Engineer: The target is a thiamine phosphate synthase/TenI domain-containing protein from Actinomycetota, possibly just one domain of it: MAPRLLVLTDRSQLPPGRSLVEQVSRCVDADARWVLLRERALPTPERTRLASELARLLHPVGGRLLVAAPDLGPGADGLHLRATDPPWTGRPLVVGRSVHDEAELRAAVAQGCDYVTLSPYAATASKPGYGPALGPAGLRRVLDAAPPDGTRVLALGGISPRNAAEAVAAGAHGVAVMGEVMRAGDPGSVIRDLLAALG

The starting binder is a nanobody: QVQLQESGGGLVQAGGSLRLSCAASGTDFIFDFMGWYRQAPGKERELVAGIDRLGSTNYADSVKSRFTISRDNAKNTVYLQMNSLKPEDTAVYYCAAEGLSLGDKEYWGQGTQVTVSS

A model of the two together, with the target as the first chain:
């Protein structure tokens, strides 16, 4: 079980006056079904409460809430691990992992992850010193070097409606998106455009 | 090339204090999350304290009220003030930073040893 469109949270990019719950609510209203709650620096009680609120938006429409490791609260349907996190040893869940090259992808496949996010896909001009973006050629190269088998690959990093179809054409199963949705005044419009690009 | 460099580790008696620093170089970008992790021999690495660009902080229960994380965005540096140290705090402490908005790649320091003698 794996997403084709995964929405990553980032409170720091929200429009002024917008709560994270409201931003995600608008995404869900536009048919987003998979959300990854990041917010690693929130105190645990606050993060747990937020997870419960997001689950209340997603579950009635058959959506799924993933949470960034290590916390797995009562509303979580799965766990997302960083490239360097140890394998999860708890109950069977949807398990995803961040990967950045063929070696990390190969390791995630060997661990039986349901999906990975492979980043960065596209460059942003505002981030000097950040590693080079993969692009469609880089994505294709990584997938050729480390065949994903049963693990679904989502392109992440600079994803927007303008490049989602390109990423899938290059071999991704789908995309993960953060800033384009979190910063949007109308995130529902962005979600609809992304879903249309994915077909 | 982004690099993280820890400093401030060492040997200290139980009850004492240490201040760890971690400076990031190779970027002017402010990380979404910076944190301190520790790993004792035979144990898994654990988050000790984290701070995001909005200033929210999260602490492991075992260090809450004794440790304080802070960051100086102008210096791209994160600090860990460790008070009332216990032998159980003995570990290699690692700095980590993530969330350069392009993706979720993490960067790690090489670690600094903290040893608390009884």
């Amino acid at each position: 079980m794996a997403p084709r469109l995964l929405v990553l949270t980032d409170r720091s990019q929200l429009p002024p006056g917008r709560s994270l719950v409201e931003q995600v609510s608008r995404c869900v209203d536009a048919d987003a079904r998979w959300v990854l709650l990041r917010e690693r620096a929130l105190p645990t009680p606050e993060r747990t409460r937020l997870a419960s609120e997001l689950a209340r938006l997603l579950h009635p429409v058959g959506g799924r809430l993933l949470v960034a490791a290590p916390d797995l609260g009562p509303g979580a349907d799965g766990l997302h691990l960083r490239a360097t996190d140890p394998p999860w040893t708890g109950r069977p869940l949807v398990v995803g992992r961040s990967v950045h090259d063929e070696a990390e992808l190969r390791a995630a496949v060997a661990q039986g992850c349901d999906y990975v996010t492979l980043s960065p896909y596209a460059a942003t001009a505002s981030k000097p010193g950040y590693g080079p973006a993969l692009g469609p050629a880089g994505l294709r190269r990584v997938l050729d070097a480390a065949p994903p088998d049963g693990t679904r690959v989502l392109a992440l990093g600079g994803i927007s409606p303008r490049n989602a179809a390109e990423a899938v054409a290059a071999g991704a199963h789908g995309v993960a998106v953060m800033g384009e949705v979190m910063r949007a005044g109308d995130p529902g419009s962005v979600i609809r455009d992304l879903l249309a690009a994915l077909g | 090339q982004v690099q993280l460099q820890e400093s401030g580790g060492g040997l200290v008696q139980a009850g004492g204090s240490l201040r760890l620093s971690c400076a990031a170089s190779g970027t002017d970008f402010i990380f979404d999350f910076m944190g301190w992790y520790r790993q004792a021999p035979g144990k898994e690495r654990e988050l000790v304290a984290g701070i995001d660009r909005l200033g929210s902080t999260n602490y492991a229960d075992s260090v809450k009220s004794r440790f304080t994380i802070s960051r100086d965005n102008a210096k791209n540096t994160v600090y860990l003030q460790m008070n009332s140290l216990k032998p159980e705090d003995t570990a290699v402490y690692y700095c980590a930073a993530e969330g350069l908005s392009l993706g979720d790649k993490e960067y790690w320091g090489q670690g600094t040893q903290v040893t608390v003698s009884s």

Where do they meet?

Analyst: The site is mostly loops. On the target, it takes in Asp10 to Ser12, a stretch from Arg38 to Pro43, Arg82 to Thr84, Ser98 and His100, and the loop from Thr124 to Tyr130. All three nanobody CDRs reach it, along with some framework. Numbering is sequential along each chain, with no antibody scheme applied. Every structure and binding change here is computed by a prediction model, and none is measured.

Engineer: What does L54E in CDR2 do?

Analyst: It is predicted to bind much more weakly. The binder's Leu54 lies against target Arg11 and Ser12, while glutamate keeps only Ser12. Binder residues Arg53, Ser56 and Leu102 also lose contacts. An acid near an arginine sounds attractive, but no salt bridge forms, which suggests this spot suits nonpolar contact with the arginine's long side chain. The starting design remains the incumbent, our best so far.

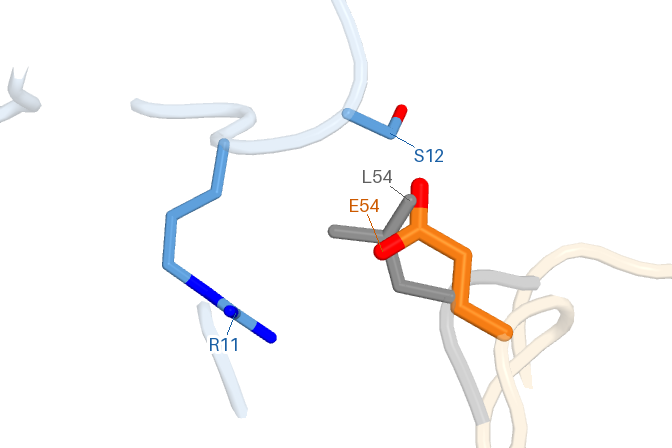
L54E beside target Arg11 and Ser12, with the old side chain gray, the new one orange and target residues blue. Each close-up shows one of several predicted models, with close polar atoms joined by dashes; only those that persist from model to model count as bonds in the text.

Engineer: And S56T, in the same loop?

Analyst: That is a better predicted binder, and it becomes the incumbent. Serine hydrogen-bonds to target Arg11 and touches Ala41; threonine gives those up to rest against Leu42. The binder's Asn58 and Glu106 gain hydrogen bonds to the backbone of target Leu42 and Ala83, respectively. The added methyl group may seat the loop better on this nonpolar patch.

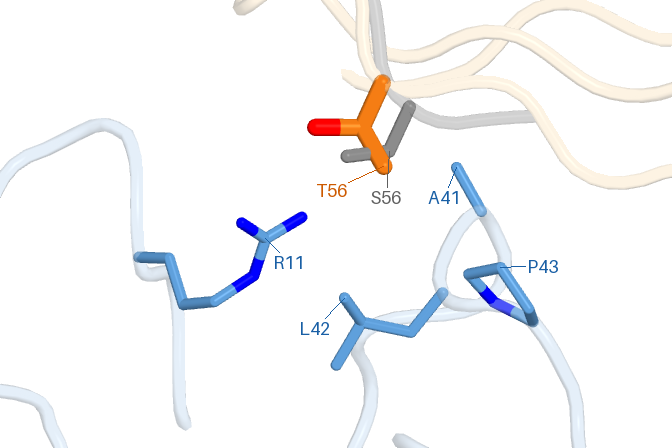
S56T with target Arg11, Ala41, Leu42 and Pro43.

Engineer: What about E98R in CDR3?

Analyst: It scores far below the incumbent and is dropped. The binder's Glu98 forms salt bridges with both Arg40 and Arg82 of the target, whereas the arginine variant cannot be placed reliably. The likely cause is that two attractions give way to repulsion among three positive charges.

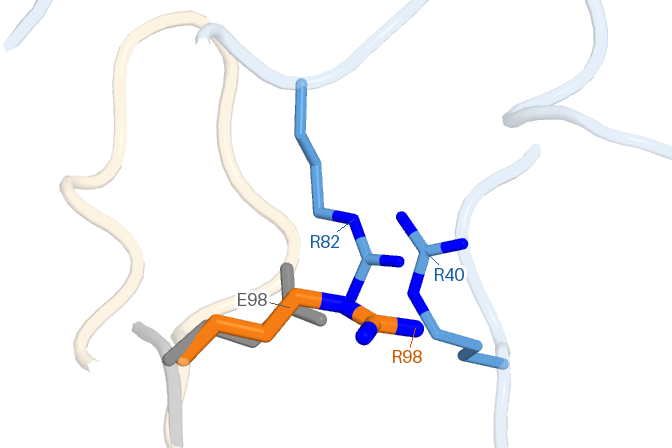
E98R, laid onto the earlier design's pose, with target Arg40 and Arg82.

Engineer: How does R53K/T57S/E106Q fare?

Analyst: It is predicted to weaken binding, so the incumbent stays. The binder's Arg53 hydrogen-bonds to target Ser12, which lysine only grazes. Position 57 is marginal either way. Gln106 keeps contact with target Arg82 and a hydrogen bond to Thr84, but loses glutamate's bonds to the backbone of Ala83 and Thr84. Elsewhere, a salt bridge from binder Asp32 to target Arg38 and two hydrogen bonds disappear, while binder Leu100 and Leu102 gain contacts. The polar losses probably outweigh the gains, though no single substitution can be blamed.

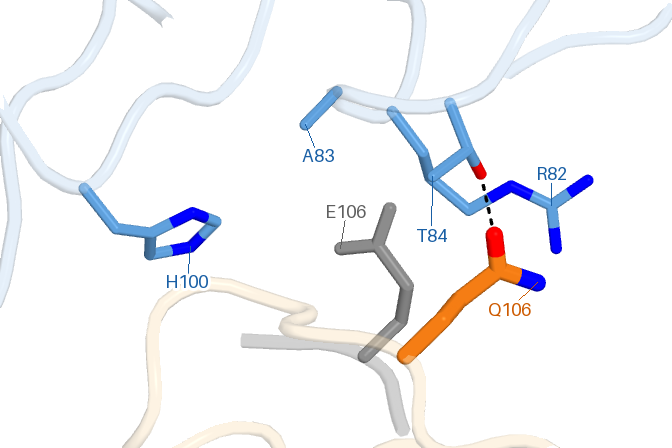
E106Q with target Arg82, Ala83, Thr84 and His100.

Engineer: What happens with F33Y/D52E/L54N?

Analyst: The result is a much poorer predicted binder, and is set aside. In the incumbent, Phe33 in CDR1 sits against target Arg40 and Ala41, Asp52 in CDR2 forms a salt bridge with Arg11, and Leu54 covers Arg11 and Ser12. The variant has no dependable binding geometry. An extra hydroxyl, a longer acid and a polar replacement for leucine could each disturb this cluster.

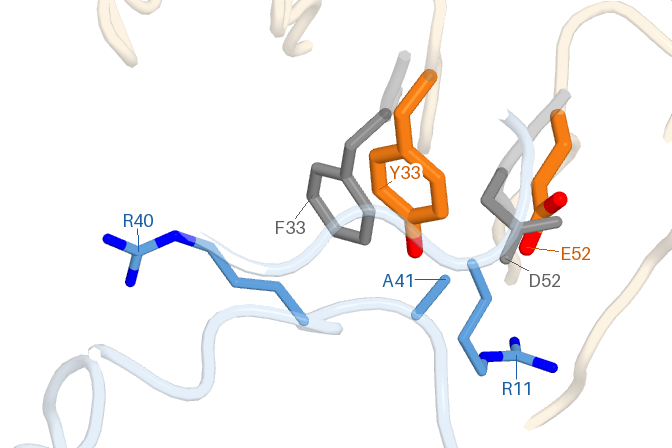
D52E and F33Y with target Arg11, Arg40 and Ala41.

Engineer: Suppose the step is D52Y/L54M/N58D, all in CDR2.

Analyst: It scores far below the incumbent, which stands. The model finds no convincing complex, so only the old contacts can guide us. Tyrosine removes the charge that pairs with target Arg11, methionine reshapes the neighbouring contact, and aspartate puts a charge where the binder's Asn58 meets target Ala41, Leu42 and Pro43. Any of these might contribute.

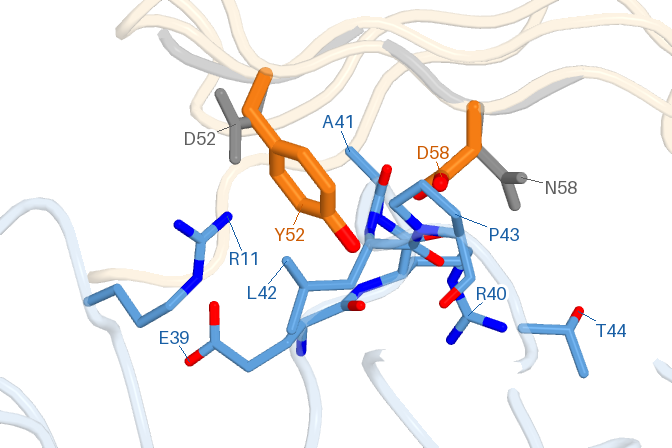
N58D and D52Y, laid onto the earlier design's pose, with target Arg11 and Glu39 through Thr44.

Engineer: Does D28T in CDR1 change anything?

Analyst: Predicted binding is about the same, and the substitution is not kept. Neither aspartate nor threonine makes lasting contact with the target, so there seems little to gain or lose.

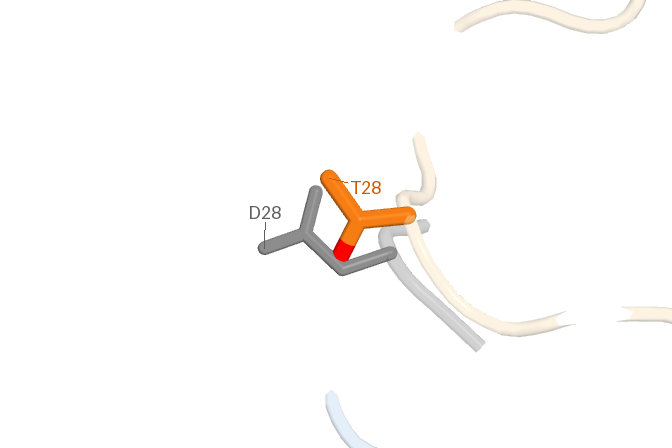
D28T, with no target residue near enough to draw.

Engineer: Where does N58F/L100F/K105R land?

Analyst: It is predicted to bind more tightly, and all three carry forward. In CDR2, Phe58 touches target Ala41 and makes a backbone-to-backbone hydrogen bond with it, replacing asparagine's contacts across Ala41 to Pro43. In CDR3, Phe100 brushes target Lys127, where leucine has no stable partner, and Arg105 lies against target His100 as lysine does. Aromatic bulk may fill the interface better, but these modest shifts do not clearly explain the gain, and the credit belongs to the group.

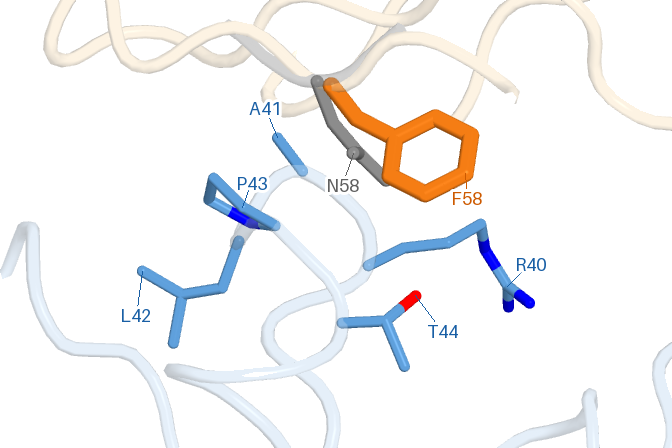
N58F with target Arg40, Ala41, Leu42, Pro43 and Thr44.

Engineer: What about G103K/E106K/Y107R in CDR3?

Analyst: That step is predicted to weaken binding sharply, and is discarded. The binder's Gly103 and Tyr107 only skim the target, but Glu106 rests on target Arg82 and hydrogen-bonds to Ala83 and Thr84. The variant's placement is uncertain. Lysine cannot accept those hydrogen bonds, and three new positive charges probably sit badly on an arginine-rich surface.

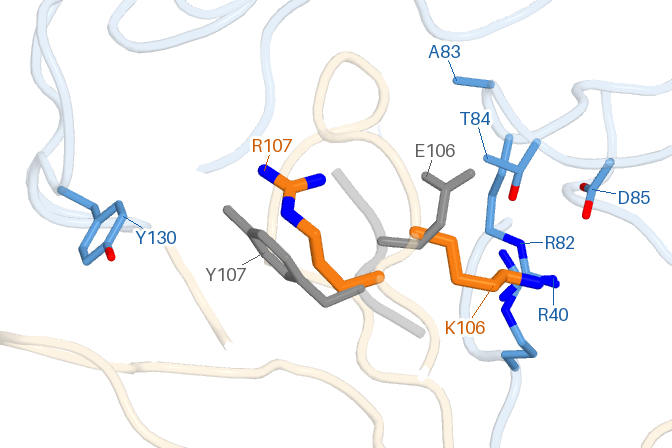
E106K and Y107R, laid onto the earlier design's pose, with target Arg40, Arg82 through Asp85, and Tyr130.

Engineer: And F33R/S101I/R105H?

Analyst: It is a far poorer predicted binder, so nothing carries forward. No trustworthy arrangement emerges. In the incumbent, Phe33 lies on target Arg40 and Ala41, Ser101 just reaches Lys127, and Arg105 meets His100. Swapping an aromatic ring for a positive charge beside target Arg40 is a plausible cause, though the other two substitutions may share in it.

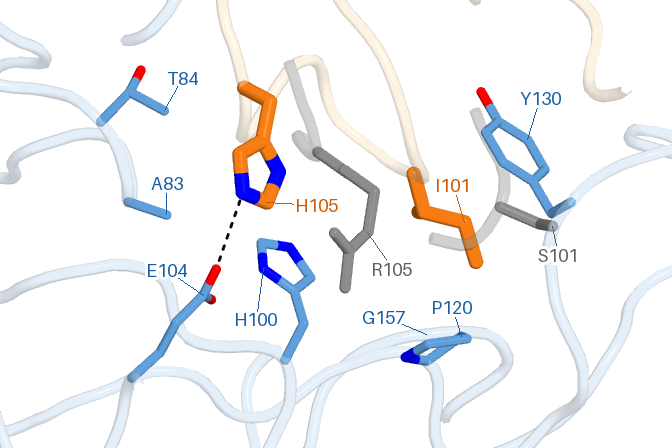
R105H and S101I, with target residues including Thr84, His100, Glu104 and Tyr130.

Engineer: The binder's Asp32 sits near the target's Asp10, a like charge. How does D32K/L54E/R105L do?

Analyst: It scores far below the incumbent and is rejected. Lysine could in principle pair with target Asp10, but Arg38 is also nearby, and the model cannot settle on a complex. Leucine replaces the arginine that meets target His100. Since L54E alone already causes a large predicted loss, this step says little about charge reversal at position 32.

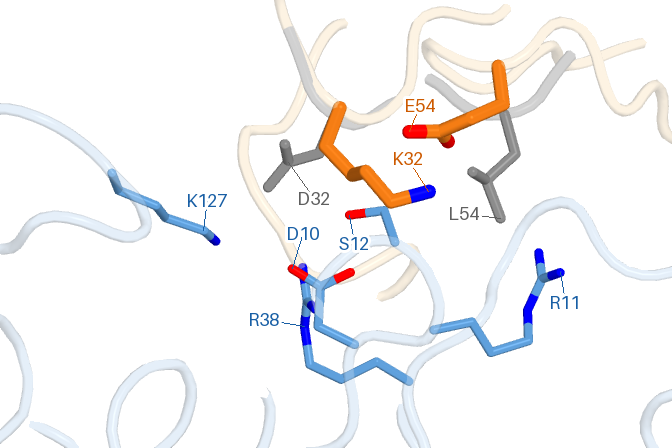
D32K and L54E, laid onto the earlier design's pose, with target Asp10, Arg11, Ser12, Arg38 and Lys127.

Engineer: What does D28T do on the current incumbent?

Analyst: It scores about level, and Asp28 stays in the binder. As before, neither side chain engages the target consistently.

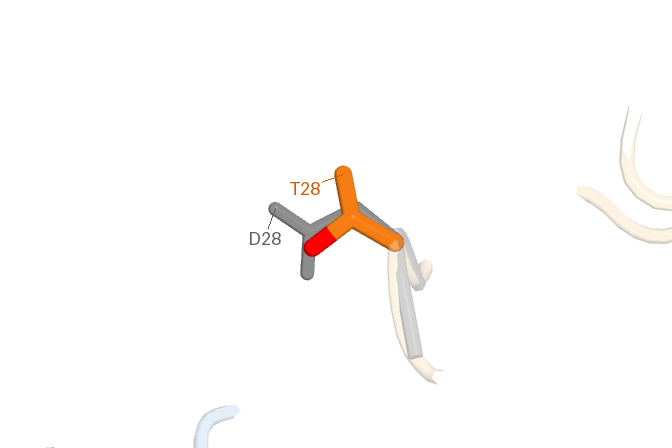
D28T, with no target residue within drawing range.

Engineer: How about R53I/G99N/S101R?

Analyst: This step is predicted to strengthen binding and gives a new incumbent. By now the binder's Arg53 has no regular target contact, and isoleucine just reaches target Ser12. In CDR3, Gly99 and Ser101 both graze target Lys127, while Asn99 and Arg101 graze Tyr130 and Thr124, respectively. The firmer gains lie elsewhere: binder Thr27 hydrogen-bonds to the backbone of target Pro128, and framework Leu47 meets target Arg40. The three substitutions may act indirectly, by adjusting how the binder sits.

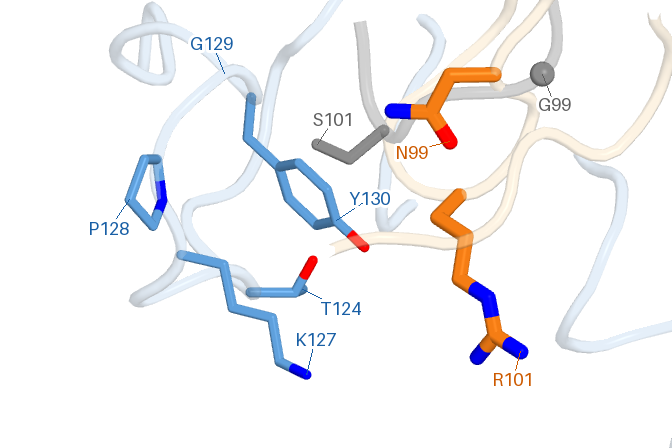
S101R and G99N with target Thr124 and Lys127 through Tyr130.

Engineer: What comes of D28L/F33W/E106W?

Analyst: The variant is predicted to bind far more weakly and is not adopted. Its position on the target is unresolved. The binder's Asp28 is peripheral, near target Lys127 and Pro128. The tryptophans seem likelier causes: one may crowd target Arg40 and Ala41, and the other cannot reproduce glutamate's hydrogen bonds to Ala83 and Thr84.

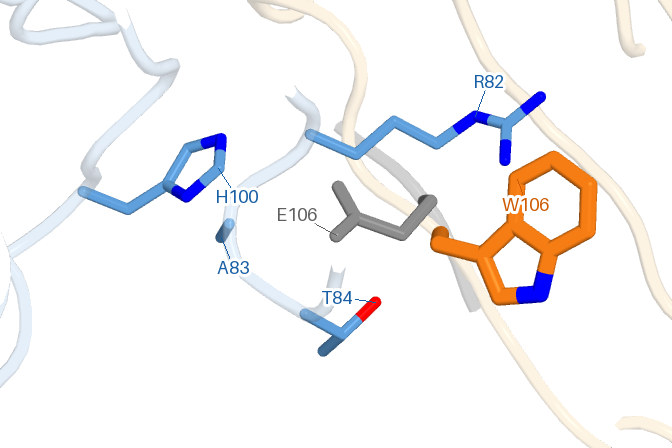
E106W with target Arg82, Ala83, Thr84 and His100.

Engineer: And G26W/D52I/E106Q?

Analyst: It scores far below the incumbent, which is retained. Again there is no credible docked structure. Tryptophan adds bulk in CDR1 where glycine skirts target Pro128 and Gly129, isoleucine cannot form the salt bridge with target Arg11, and glutamine removes the charge beside target Arg82. Their separate effects are unknown.

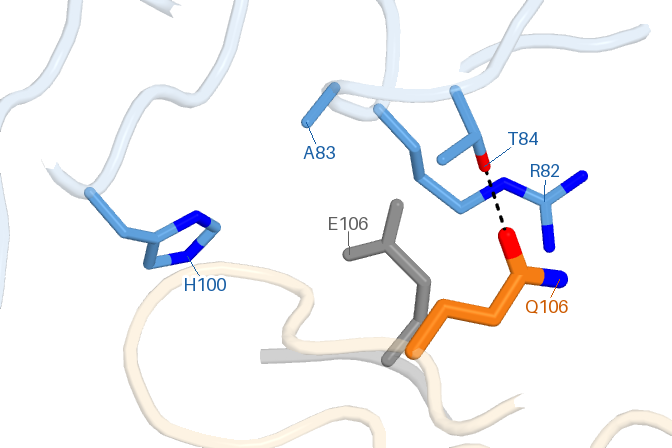
E106Q with target Arg82, Ala83, Thr84 and His100.

Engineer: Which design is best overall?

Analyst: The one carrying R53I/S56T/N58F/G99N/L100F/S101R/K105R. It is predicted to bind much more tightly than the start, with a confidently modelled interface. Its sequence is: QVQLQESGGGLVQAGGSLRLSCAASGTDFIFDFMGWYRQAPGKERELVAGIDILGTTFYADSVKSRFTISRDNAKNTVYLQMNSLKPEDTAVYYCAAENFRLGDREYWGQGTQVTVSS

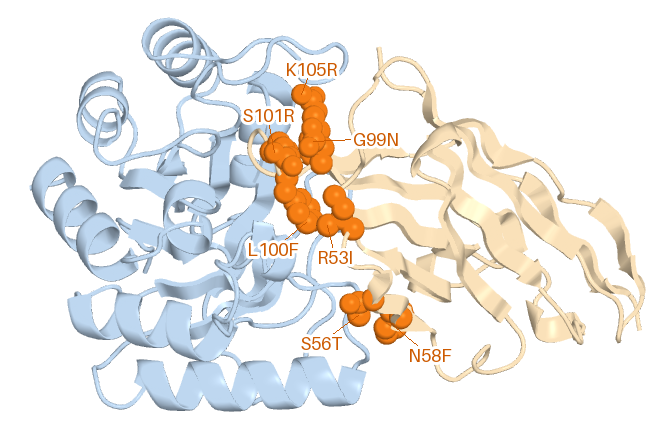
The final complex, with the target pale blue, the binder pale orange and side chains that differ from the start as orange spheres.

Engineer: So what does this target want from a binder?

Analyst: The predictions favor acids facing its arginines, with nonpolar contacts around them. Single substitutions give the clearest evidence: binder Glu98 between target Arg40 and Arg82, Leu54 against Arg11 and Ser12, and threonine rather than serine at 56, beside Ala41 and Leu42.

Grouped substitutions suggest keeping binder Asp52 paired with target Arg11, Phe33 on Arg40 and Ala41, and Glu106 bonded to Ala83 and Thr84. Every step that alters one of these scores lower, though none is changed alone. The best model also places binder Phe58 on target Ala41, Phe100 on Arg38 and Met178, and Arg105 on His100, while framework Tyr37 and Trp108 hydrogen-bond to Arg82 and Thr84.

The predictions disfavor arginine at binder position 98, glutamate at 54 and, less certainly, positive charge or tryptophan at 33 and 106. Lightly engaged positions such as 53, 99 and 101 appear to offer more room for change.